# A minibinder against a bacterial winged helix-turn-helix regulator

## The starting design and how it sits

The starting design is a helical minibinder of 68 residues, set against a bacterial winged helix-turn-helix transcriptional regulator.

Target sequence: MKVKDNCWCNKQASEEILELESFLKIIADKNRLRIVCFLDKKGETCVCDIFKNLELSQNLTSHHLKKLRDAFLLDERKEGVFVFYSINRREFKKQEDLLRKIILNKK

Starting binder sequence: QSAERDRLKDLLPKFLAARFAQERRLREEQGEEPGGLSYFRLYEEVAEQDPEFAERFRRRYEREEAAQ

Predicted structure:
């Protein structure tokens, strides 16, 4: 099956490669990576604490948080006037599984 | 093989080098544990299978450390 499935798997692999490429481009930005690393350690955190702890401007922080949210890498929760963000661990696990599948030929 | 796979070969070491450099900076605060998104084992597995990846990672990690 592997030899003949190469044409069919190549189409699926191309789509998975493009998805993984998009993920890596989004997460490789310096400020977005800092946000992800911070949330990974701290857990769910409000926007104010995020930009204060990272010493980023409020506007820049909100911009990156929205990009990460729109890419499904963060979950957003509103509580009153506060907005909280946390890692979407399911999506990150999915991307790690794609990395292993594509780069390491693992299932 | 494909151009897409070649781009991944460039993007992955860039991401991992930046990620590990950031983790090192945070760990300098003694006693902090890594979060649940750990990539060290993935790095080891890829580097073992692909020496060119390991070299690309090393070069980018040095660049990340120089940028401070």
């Amino acid at each position: 099956m592997k030899v003949k499935d190469n044409c069919w798997c190549n189409k699926q692999a191309s789509e998975e490669i493009l998805e993984l490429e998009s993920f890596l481009k989004i997460i490789a930005d310096k400020n977005r990576l800092r946000i992800v690393c911070f949330l990974d350690k701290k857990g769910e955190t409000c926007v104010c604490d995020i930009f204060k702890n990272l010493e980023l401007s409020q506007n820049l922080t909100s911009h990156h948080l929205k990009k990460l949210r729109d890419a499904f890498l963060l979950d957003e929760r509103k509580e009153g006037v506060f907005v909280f963000y946390s890692i979407n661990r399911r999506e990150f696990k999915k991307q790690e599984d794609l990395l292993r599948k594509i780069i390491l030929n693992k299932k | 093989q494909s151009a897409e796979r070649d781009r991944l070969k460039d993007l992955l070491p860039k991401f991992l080098a930046a990620r590990f450099a950031q983790e090192r900076r945070l760990r300098e605060e003694q006693g902090e544990e890594p979060g649940g998104l750990s990539y060290f084992r993935l790095y080891e597995e890829v580097a073992e299978q692909d020496p060119e990846f390991a070299e690309r990672f090393r070069r980018r990690y040095e660049r990340e450390e120089a940028a401070q």

All structures and outcomes here are computed by a model, and none has been measured.

Binder helix 1 lays L8, L11, L12 and F15 across a hydrophobic surface that includes the target's I17, L20, L24, I27, L99 and I103. Further along, binder R19 and Q22 meet target C37. In the following loop, the backbone of binder G36 and L37 hydrogen-bonds to target D40. Binder helix 2 then brings L42, E45 and V46 against the target's last helix, around R100 and L104.

Each step mutates the best design so far and is compared with it. Mutations always refer to the binder.

## Helix 1 and the loop beyond it

Step 1, Q22→E, is predicted to improve binding. The glutamine in helix 1 rests only on target C37, whereas the glutamate also reaches target R34. The two side chains are similar in size, so a negative charge beside the arginine may be what helps, although no salt bridge is seen. E22 is carried forward.

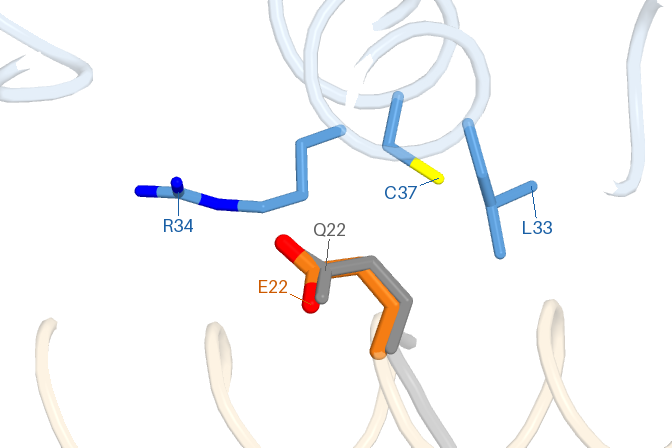
Q22→E beside target L33, R34 and C37, with the old side chain gray, the new one orange and target residues blue. Only one of the repeated predictions is pictured each time, with dashes for its possible hydrogen bonds; the text counts only contacts that most of the models share.

In step 2, R5→K/R19→K is expected to enhance affinity. Near the start of helix 1, binder R5 touches target I102 and hydrogen-bonds to target N105. Lysine gives up that bond but lies against both I102 and I17. At binder position 19, lysine retains the contacts with target L33 and C37 and loses the salt bridge to target D40.

Both positions stay positive, and lysine's slimmer tip may fit more easily beside these nonpolar residues. Neither mutation is tested alone, so the credit cannot be divided. Both are kept.

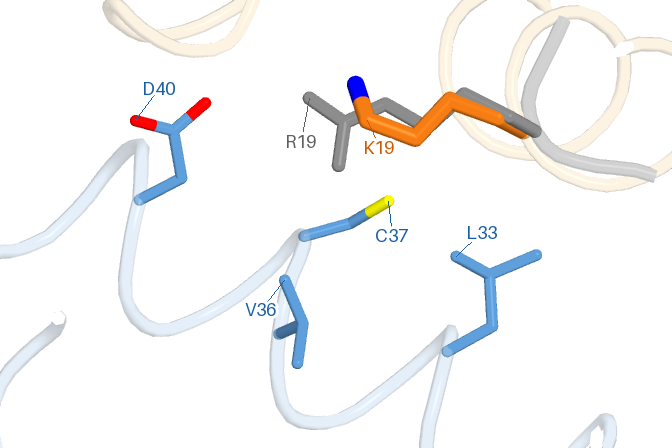
R19→K with target L33, V36, C37 and D40.

Step 3, E32→D, leaves predicted binding about the same. Binder E32, in the loop, forms salt bridges with target K41 and K42. Aspartate is one carbon shorter and holds no lasting contact, while binder L26 picks up target C37. These bridges appear to contribute little, as is common for charge pairs exposed to water. E32 stays.

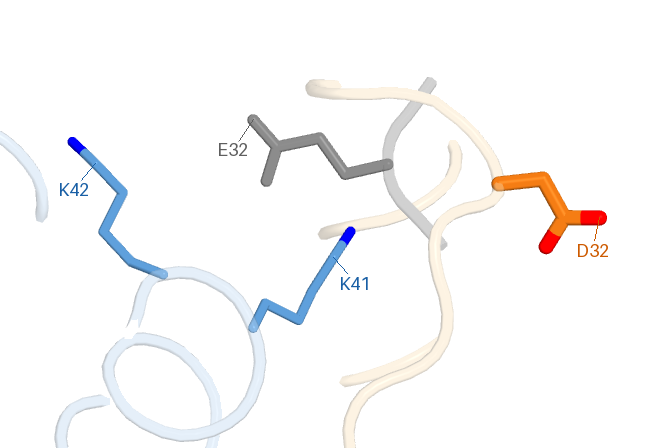
E32→D near target K41 and K42.

With L8→M in step 4, the design is far less likely to bind, by the model. The leucine in helix 1 sits among target I17, L20, E21 and I103, joining two target helices. Methionine finds no stable contact and the binder shifts. Binder L12 loses target L99 and I103, and binder E32 loses its bridge to target K42.

Methionine is hydrophobic too, but longer, unbranched and more flexible. The site seems to depend on leucine's shape, and L8 is retained.

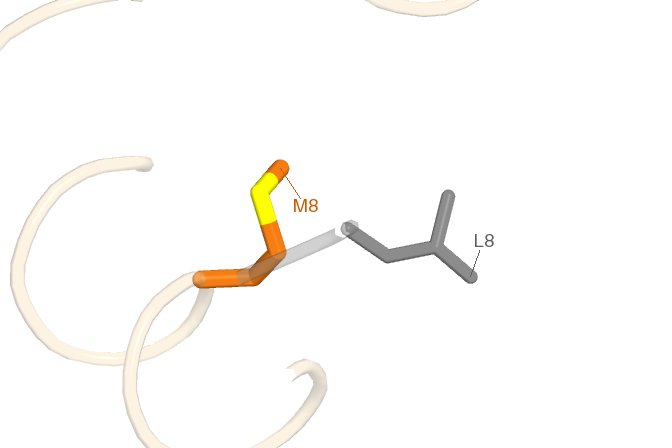
L8→M, with the old binder laid onto the new pose and no target residue close enough to draw.

Step 5, A18→L, is superior by the score. Alanine at this point in helix 1 only grazes target L33, while leucine extends to target A28, D29, K30 and L33. Its neighbors also engage: binder F15 now meets target A28, and binder K14 hydrogen-bonds to that residue's backbone. The larger nonpolar side chain probably fills space that alanine leaves empty. L18 joins the best design so far.

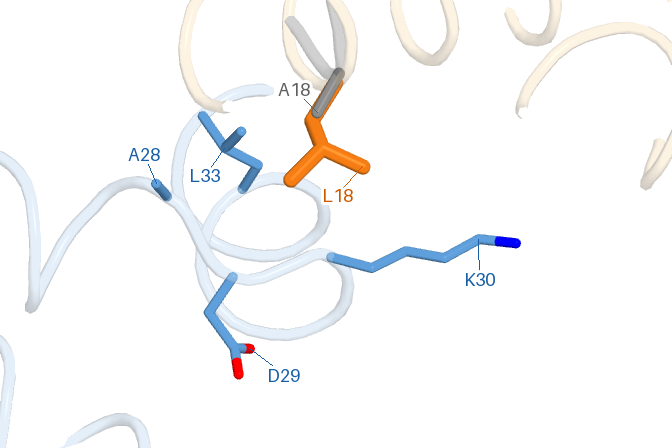
A18→L against target A28, D29, K30 and L33.

## Around target A28, F92 and the helix 1 contact surface

For step 6, K14→E/Y39→F, the model expects no real change in affinity. Glutamate at position 14 of helix 1 still touches target A28, but cannot donate lysine's hydrogen bond to the backbone. In the loop, binder Y39 only brushes target F92, whereas phenylalanine, lacking the hydroxyl, settles against target F92 and E96.

Elsewhere, binder G35 gains a backbone hydrogen bond to target D40, and binder E64 reaches target K30. On the other hand, binder E23 comes near the like charge of D40, and binder K19 leaves target C37. Gains and losses may cancel, and the pair is not adopted.

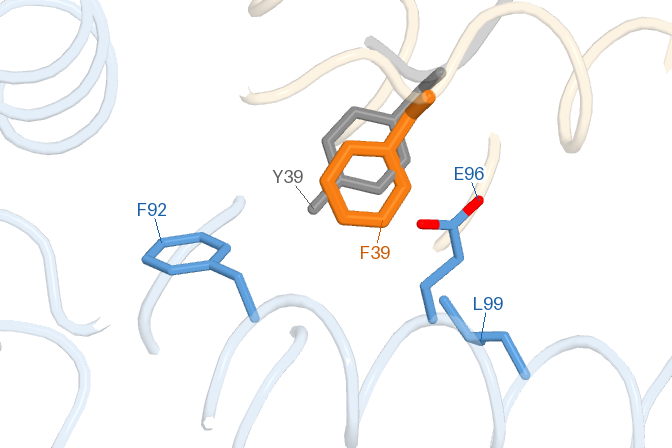
Y39→F with target F92, E96 and L99.

Step 7 makes K14→E alone, and the design is about as likely to bind as before, by the model. The hydrogen bond to target A28 again disappears while the side-chain contact remains. Binder E64, in helix 3, forms a salt bridge with target K30. Either that compensates or the hydrogen bond is worth little. K14 stays.

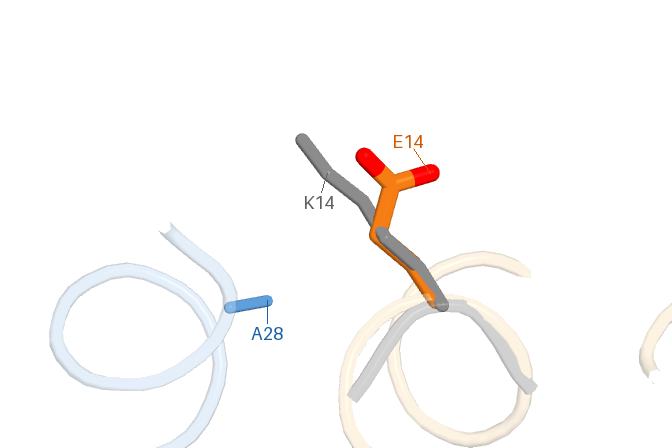
K14→E beside target A28.

Step 8, Y39→F/F40→R, comes out level by the score. Binder F39 again lies on target F92 and E96. Position 40, in helix 2, has no persistent target contact as either phenylalanine or arginine, which may be why so large a chemical change is tolerated. Binder L12, K19 and L42 lose touch with target I103, C37 and R100, respectively, at no evident net cost. Neither mutation is kept.

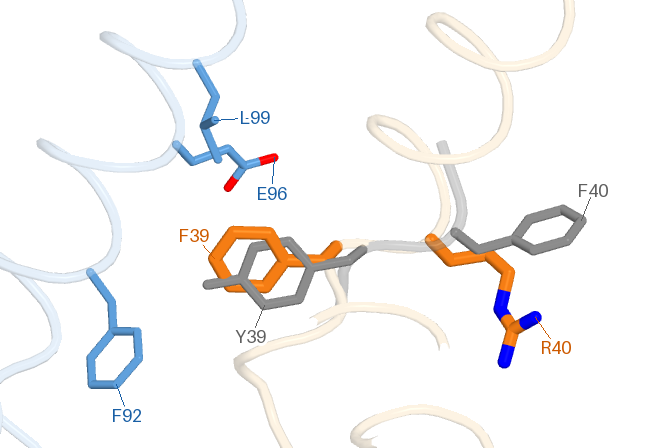
Y39→F/F40→R with target F92, E96 and L99.

D10→A, in step 9, is predicted neither to improve nor to impair binding. This helix 1 position does not engage the target before or after. Alanine generally favors a helix more than aspartate does, but no benefit shows here, and D10 remains.

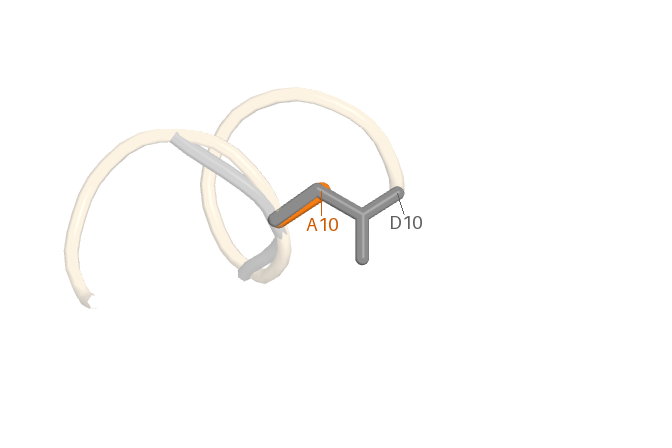
D10→A, with no target residue near enough to draw.

Step 10 isolates Y39→F, and expected affinity is essentially unchanged. The ring once more goes from skimming target F92 to resting on F92 and E96, while binder K19 loses target C37. The extra contact brings no net advantage, so this loop position appears to accept either aromatic residue. Y39 is retained.

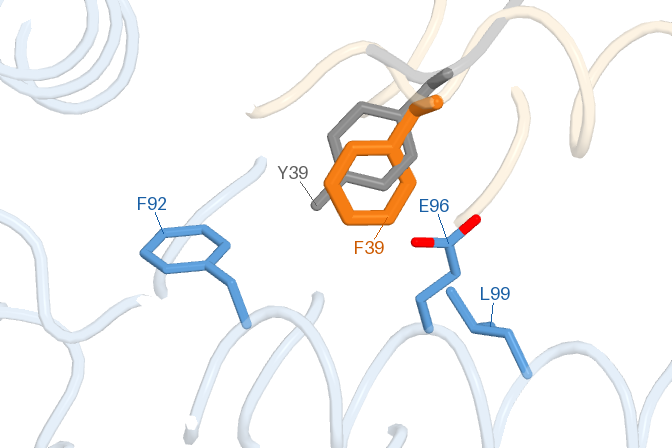
Y39→F on its own, near target F92, E96 and L99.

In step 11, L11→P/E64→D is predicted to impair binding severely. Beforehand, binder L11 lies against target L24 and K25, and binder E64 in helix 3 only just reaches target K30. Afterward, the model cannot place the binder reliably, so there are no new contacts to interpret.

Proline is the likelier cause, because it removes leucine's packing and lacks the backbone NH needed in the middle of a helix. The mutations are not separated, however, so this remains an inference. Both are discarded.

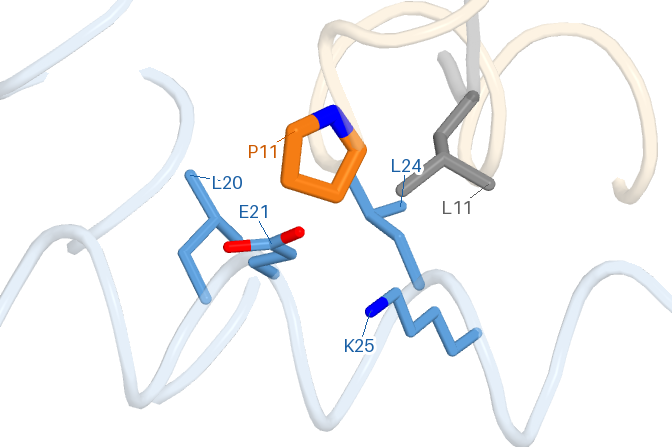
L11→P, with the variant laid onto the earlier design's pose beside target L20, E21, L24 and K25.

Step 12, D10→A/K14→E, makes no appreciable difference by the score. Binder position 10 remains out of contact, and binder E14, without lysine's hydrogen bond, now only skims target A28. Binder Y39 gains target E96, and the salt bridge between binder E64 and target K30 returns. Two individually neutral mutations are also neutral together, and neither is taken up.

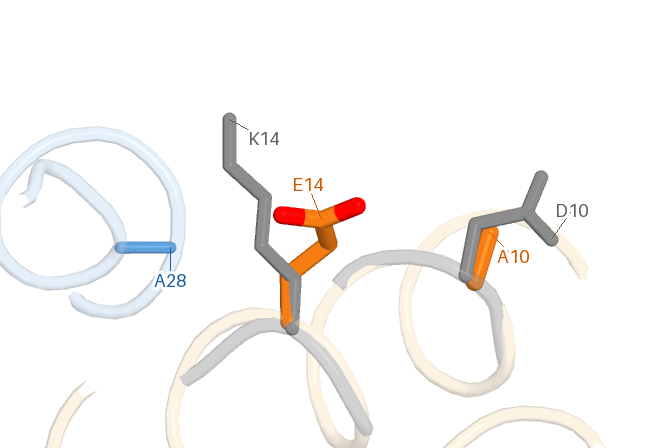
D10→A/K14→E near target A28.

After K9→L/K14→E in step 13, the model finds the design neither more nor less likely to bind. Binder K9, in helix 1, has no regular target contact. Leucine there reaches target I103, but binder L12 loses that same residue, which suggests an exchange of packing with little net gain.

Binder E14 again touches target A28 without the hydrogen bond. Binder L8, Y39 and E64 add contacts with target L24, E96 and K30, respectively. The best design so far is unchanged.

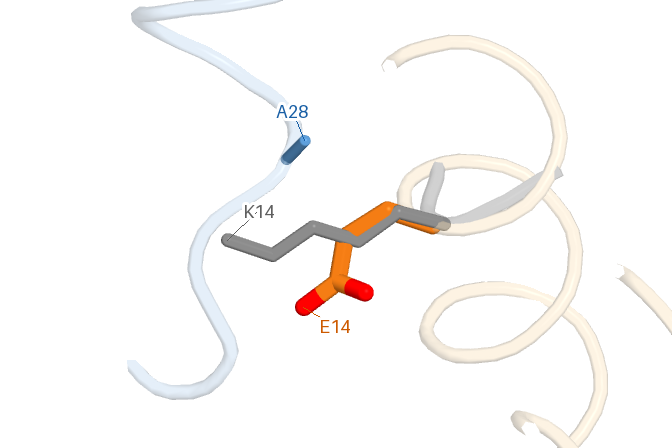
K14→E, from the pair made in step 13, beside target A28.

Step 14, Q30→F/Q49→A, is expected to leave affinity much as it is. Position 30, at the end of binder helix 1, stays clear of the target even with an aromatic ring. Position 49, in helix 2, is only marginally in touch with target L104 as either residue. Binder E33 gains a backbone hydrogen bond to target K41, while binder E45 loses its bridge to target K106. Both mutated sites seem too peripheral to matter much, and the pair is dropped.

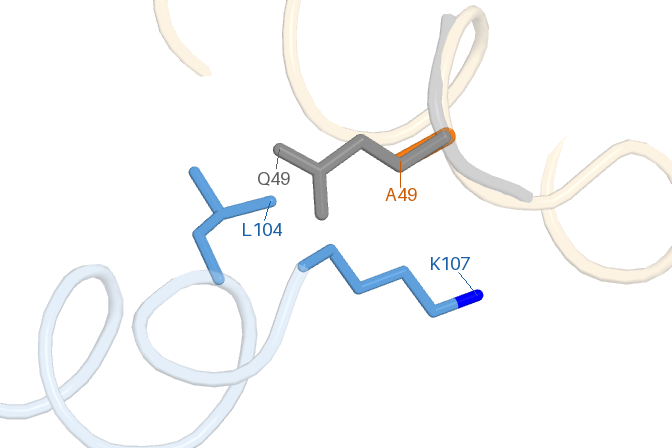
Q49→A near target L104 and K107.

Step 15, K9→L alone, is inferior by the score. This time the leucine, like the lysine it replaces, holds no target contact. Helix 1 rearranges its packing: binder K5, R7 and L12 gain target I103, I17 and L24, while binder L8, L12 and K19 lose target E21, I103 and C37, each in that order.

Trading a charge for an exposed hydrophobic group may be unfavorable, but the contacts do not clearly explain why the same mutation is tolerated alongside K14→E. K9 stays.

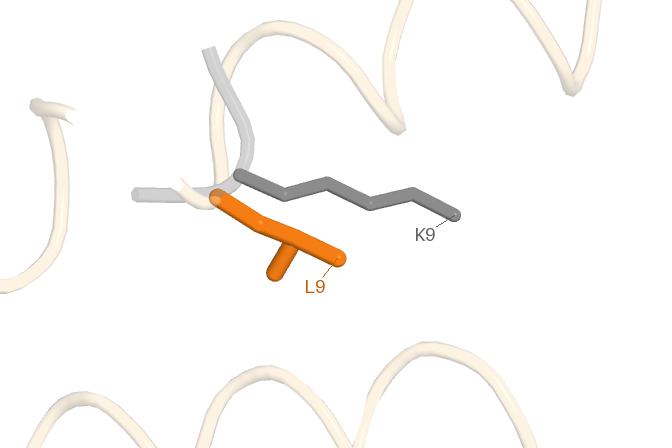
K9→L, with no target residue within drawing range.

## The loop at target D40 and binder helix 2

In step 16, L37→F is expected to reduce affinity. The loop leucine nestles against target D40, I87 and F92, and its backbone hydrogen-bonds to D40. Phenylalanine keeps those three neighbors and adds target R89, but the hydrogen bond is lost. The bulkier ring probably nudges the loop out of position, a cost the added contact does not repay. L37 is kept.

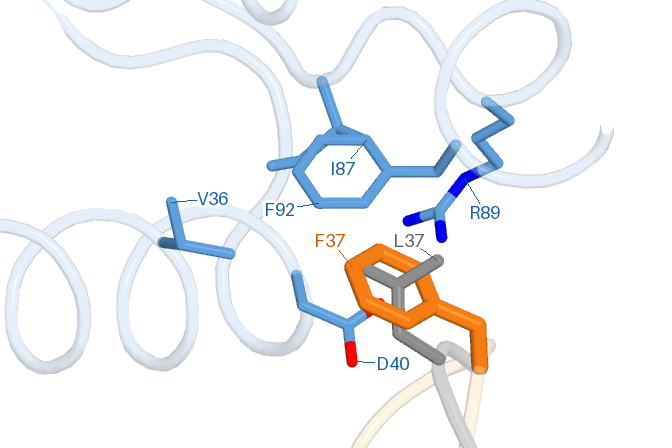
L37→F among target V36, D40, I87, R89 and F92.

Step 17, E45→I, makes the design less likely to bind, by the model. The glutamate in helix 2 forms salt bridges with target R100 and K106 and touches target L104. Isoleucine preserves only the L104 contact. Binder L8, L42 and V46 also lose target I103, R100 and L104, respectively, although binder Y39 gains target E96.

An acid between two basic residues plausibly helps seat helix 2. Since the K106 bridge is lost in step 14 without a net penalty, the R100 bridge may matter more. E45 remains.

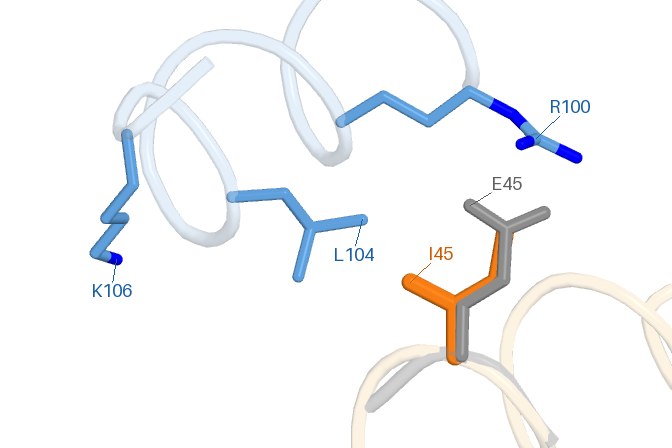
E45→I with target R100, L104 and K106.

Step 18, K19→V/L42→E, is far inferior by the score. In helix 1, the shorter, β-branched valine keeps target L33 but no longer reaches target C37. In helix 2, binder L42 lies along target R100, and the glutamate replacing it forms a salt bridge with that arginine and touches target L104.

Binder E32 also gains a bridge to target K41, and binder Y39 gains target E96. However, binder F15 and L18 both lose target L33, and binder L37 loses target I87. The new charge pairs apparently cannot make up for the lost hydrophobic packing. Either mutation could be responsible, and neither is carried forward.

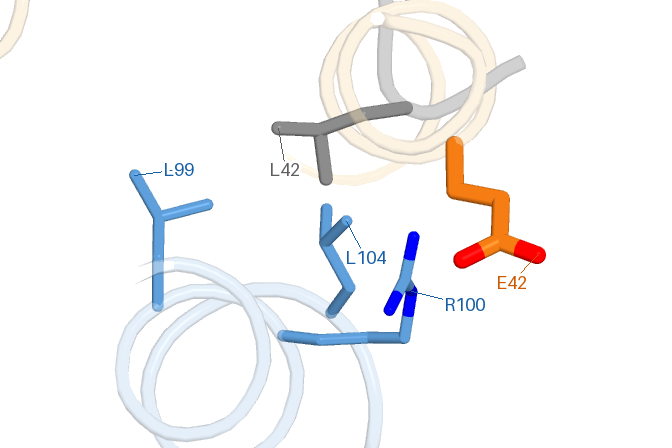
L42→E with target L99, R100 and L104.

## The final design

The overall best is the design from step 5, carrying R5→K/A18→L/R19→K/Q22→E. By the model, it is far more likely to bind than the starting design, and its interface is predicted with confidence.

Final binder sequence: QSAEKDRLKDLLPKFLALKFAEERRLREEQGEEPGGLSYFRLYEEVAEQDPEFAERFRRRYEREEAAQ

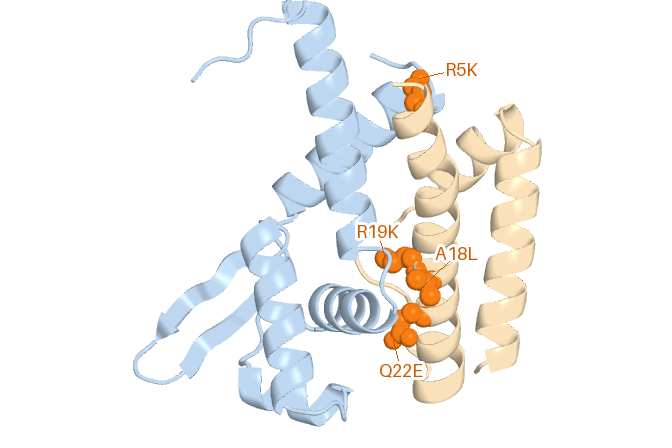
The whole final complex, with the target pale blue, the binder pale orange and side chains that differ from the start as orange spheres.

## What this target wants from a binder

The predictions favor an unbroken helix 1 with a well-fitted hydrophobic face. Binder L8, L11, L12 and F15 cover target L20, L24, I27, L99 and I103, with leucine much preferred to methionine at position 8. Leucine at binder position 18 extends this face to target A28 and L33. Beside it, the model favors glutamate at binder position 22, near target R34, and lysines at binder positions 5 and 19, judged as a pair.

In the binder loop, the predictions favor leucine at position 37, against target I87 and F92, with its backbone bonded to target D40. In helix 2, they favor an acid at position 45, facing target R100 and K106, flanked by the nonpolar L42 and V46. The substitutions tried at binder positions 10, 14, 30, 32, 39, 40 and 49 make little predicted difference.

The model's results argue against a bulky ring at binder position 37, a hydrophobic replacement for binder E45, and leucine alone at binder position 9. From paired mutations, they also caution against proline within helix 1 and against giving up hydrophobic packing for new salt bridges.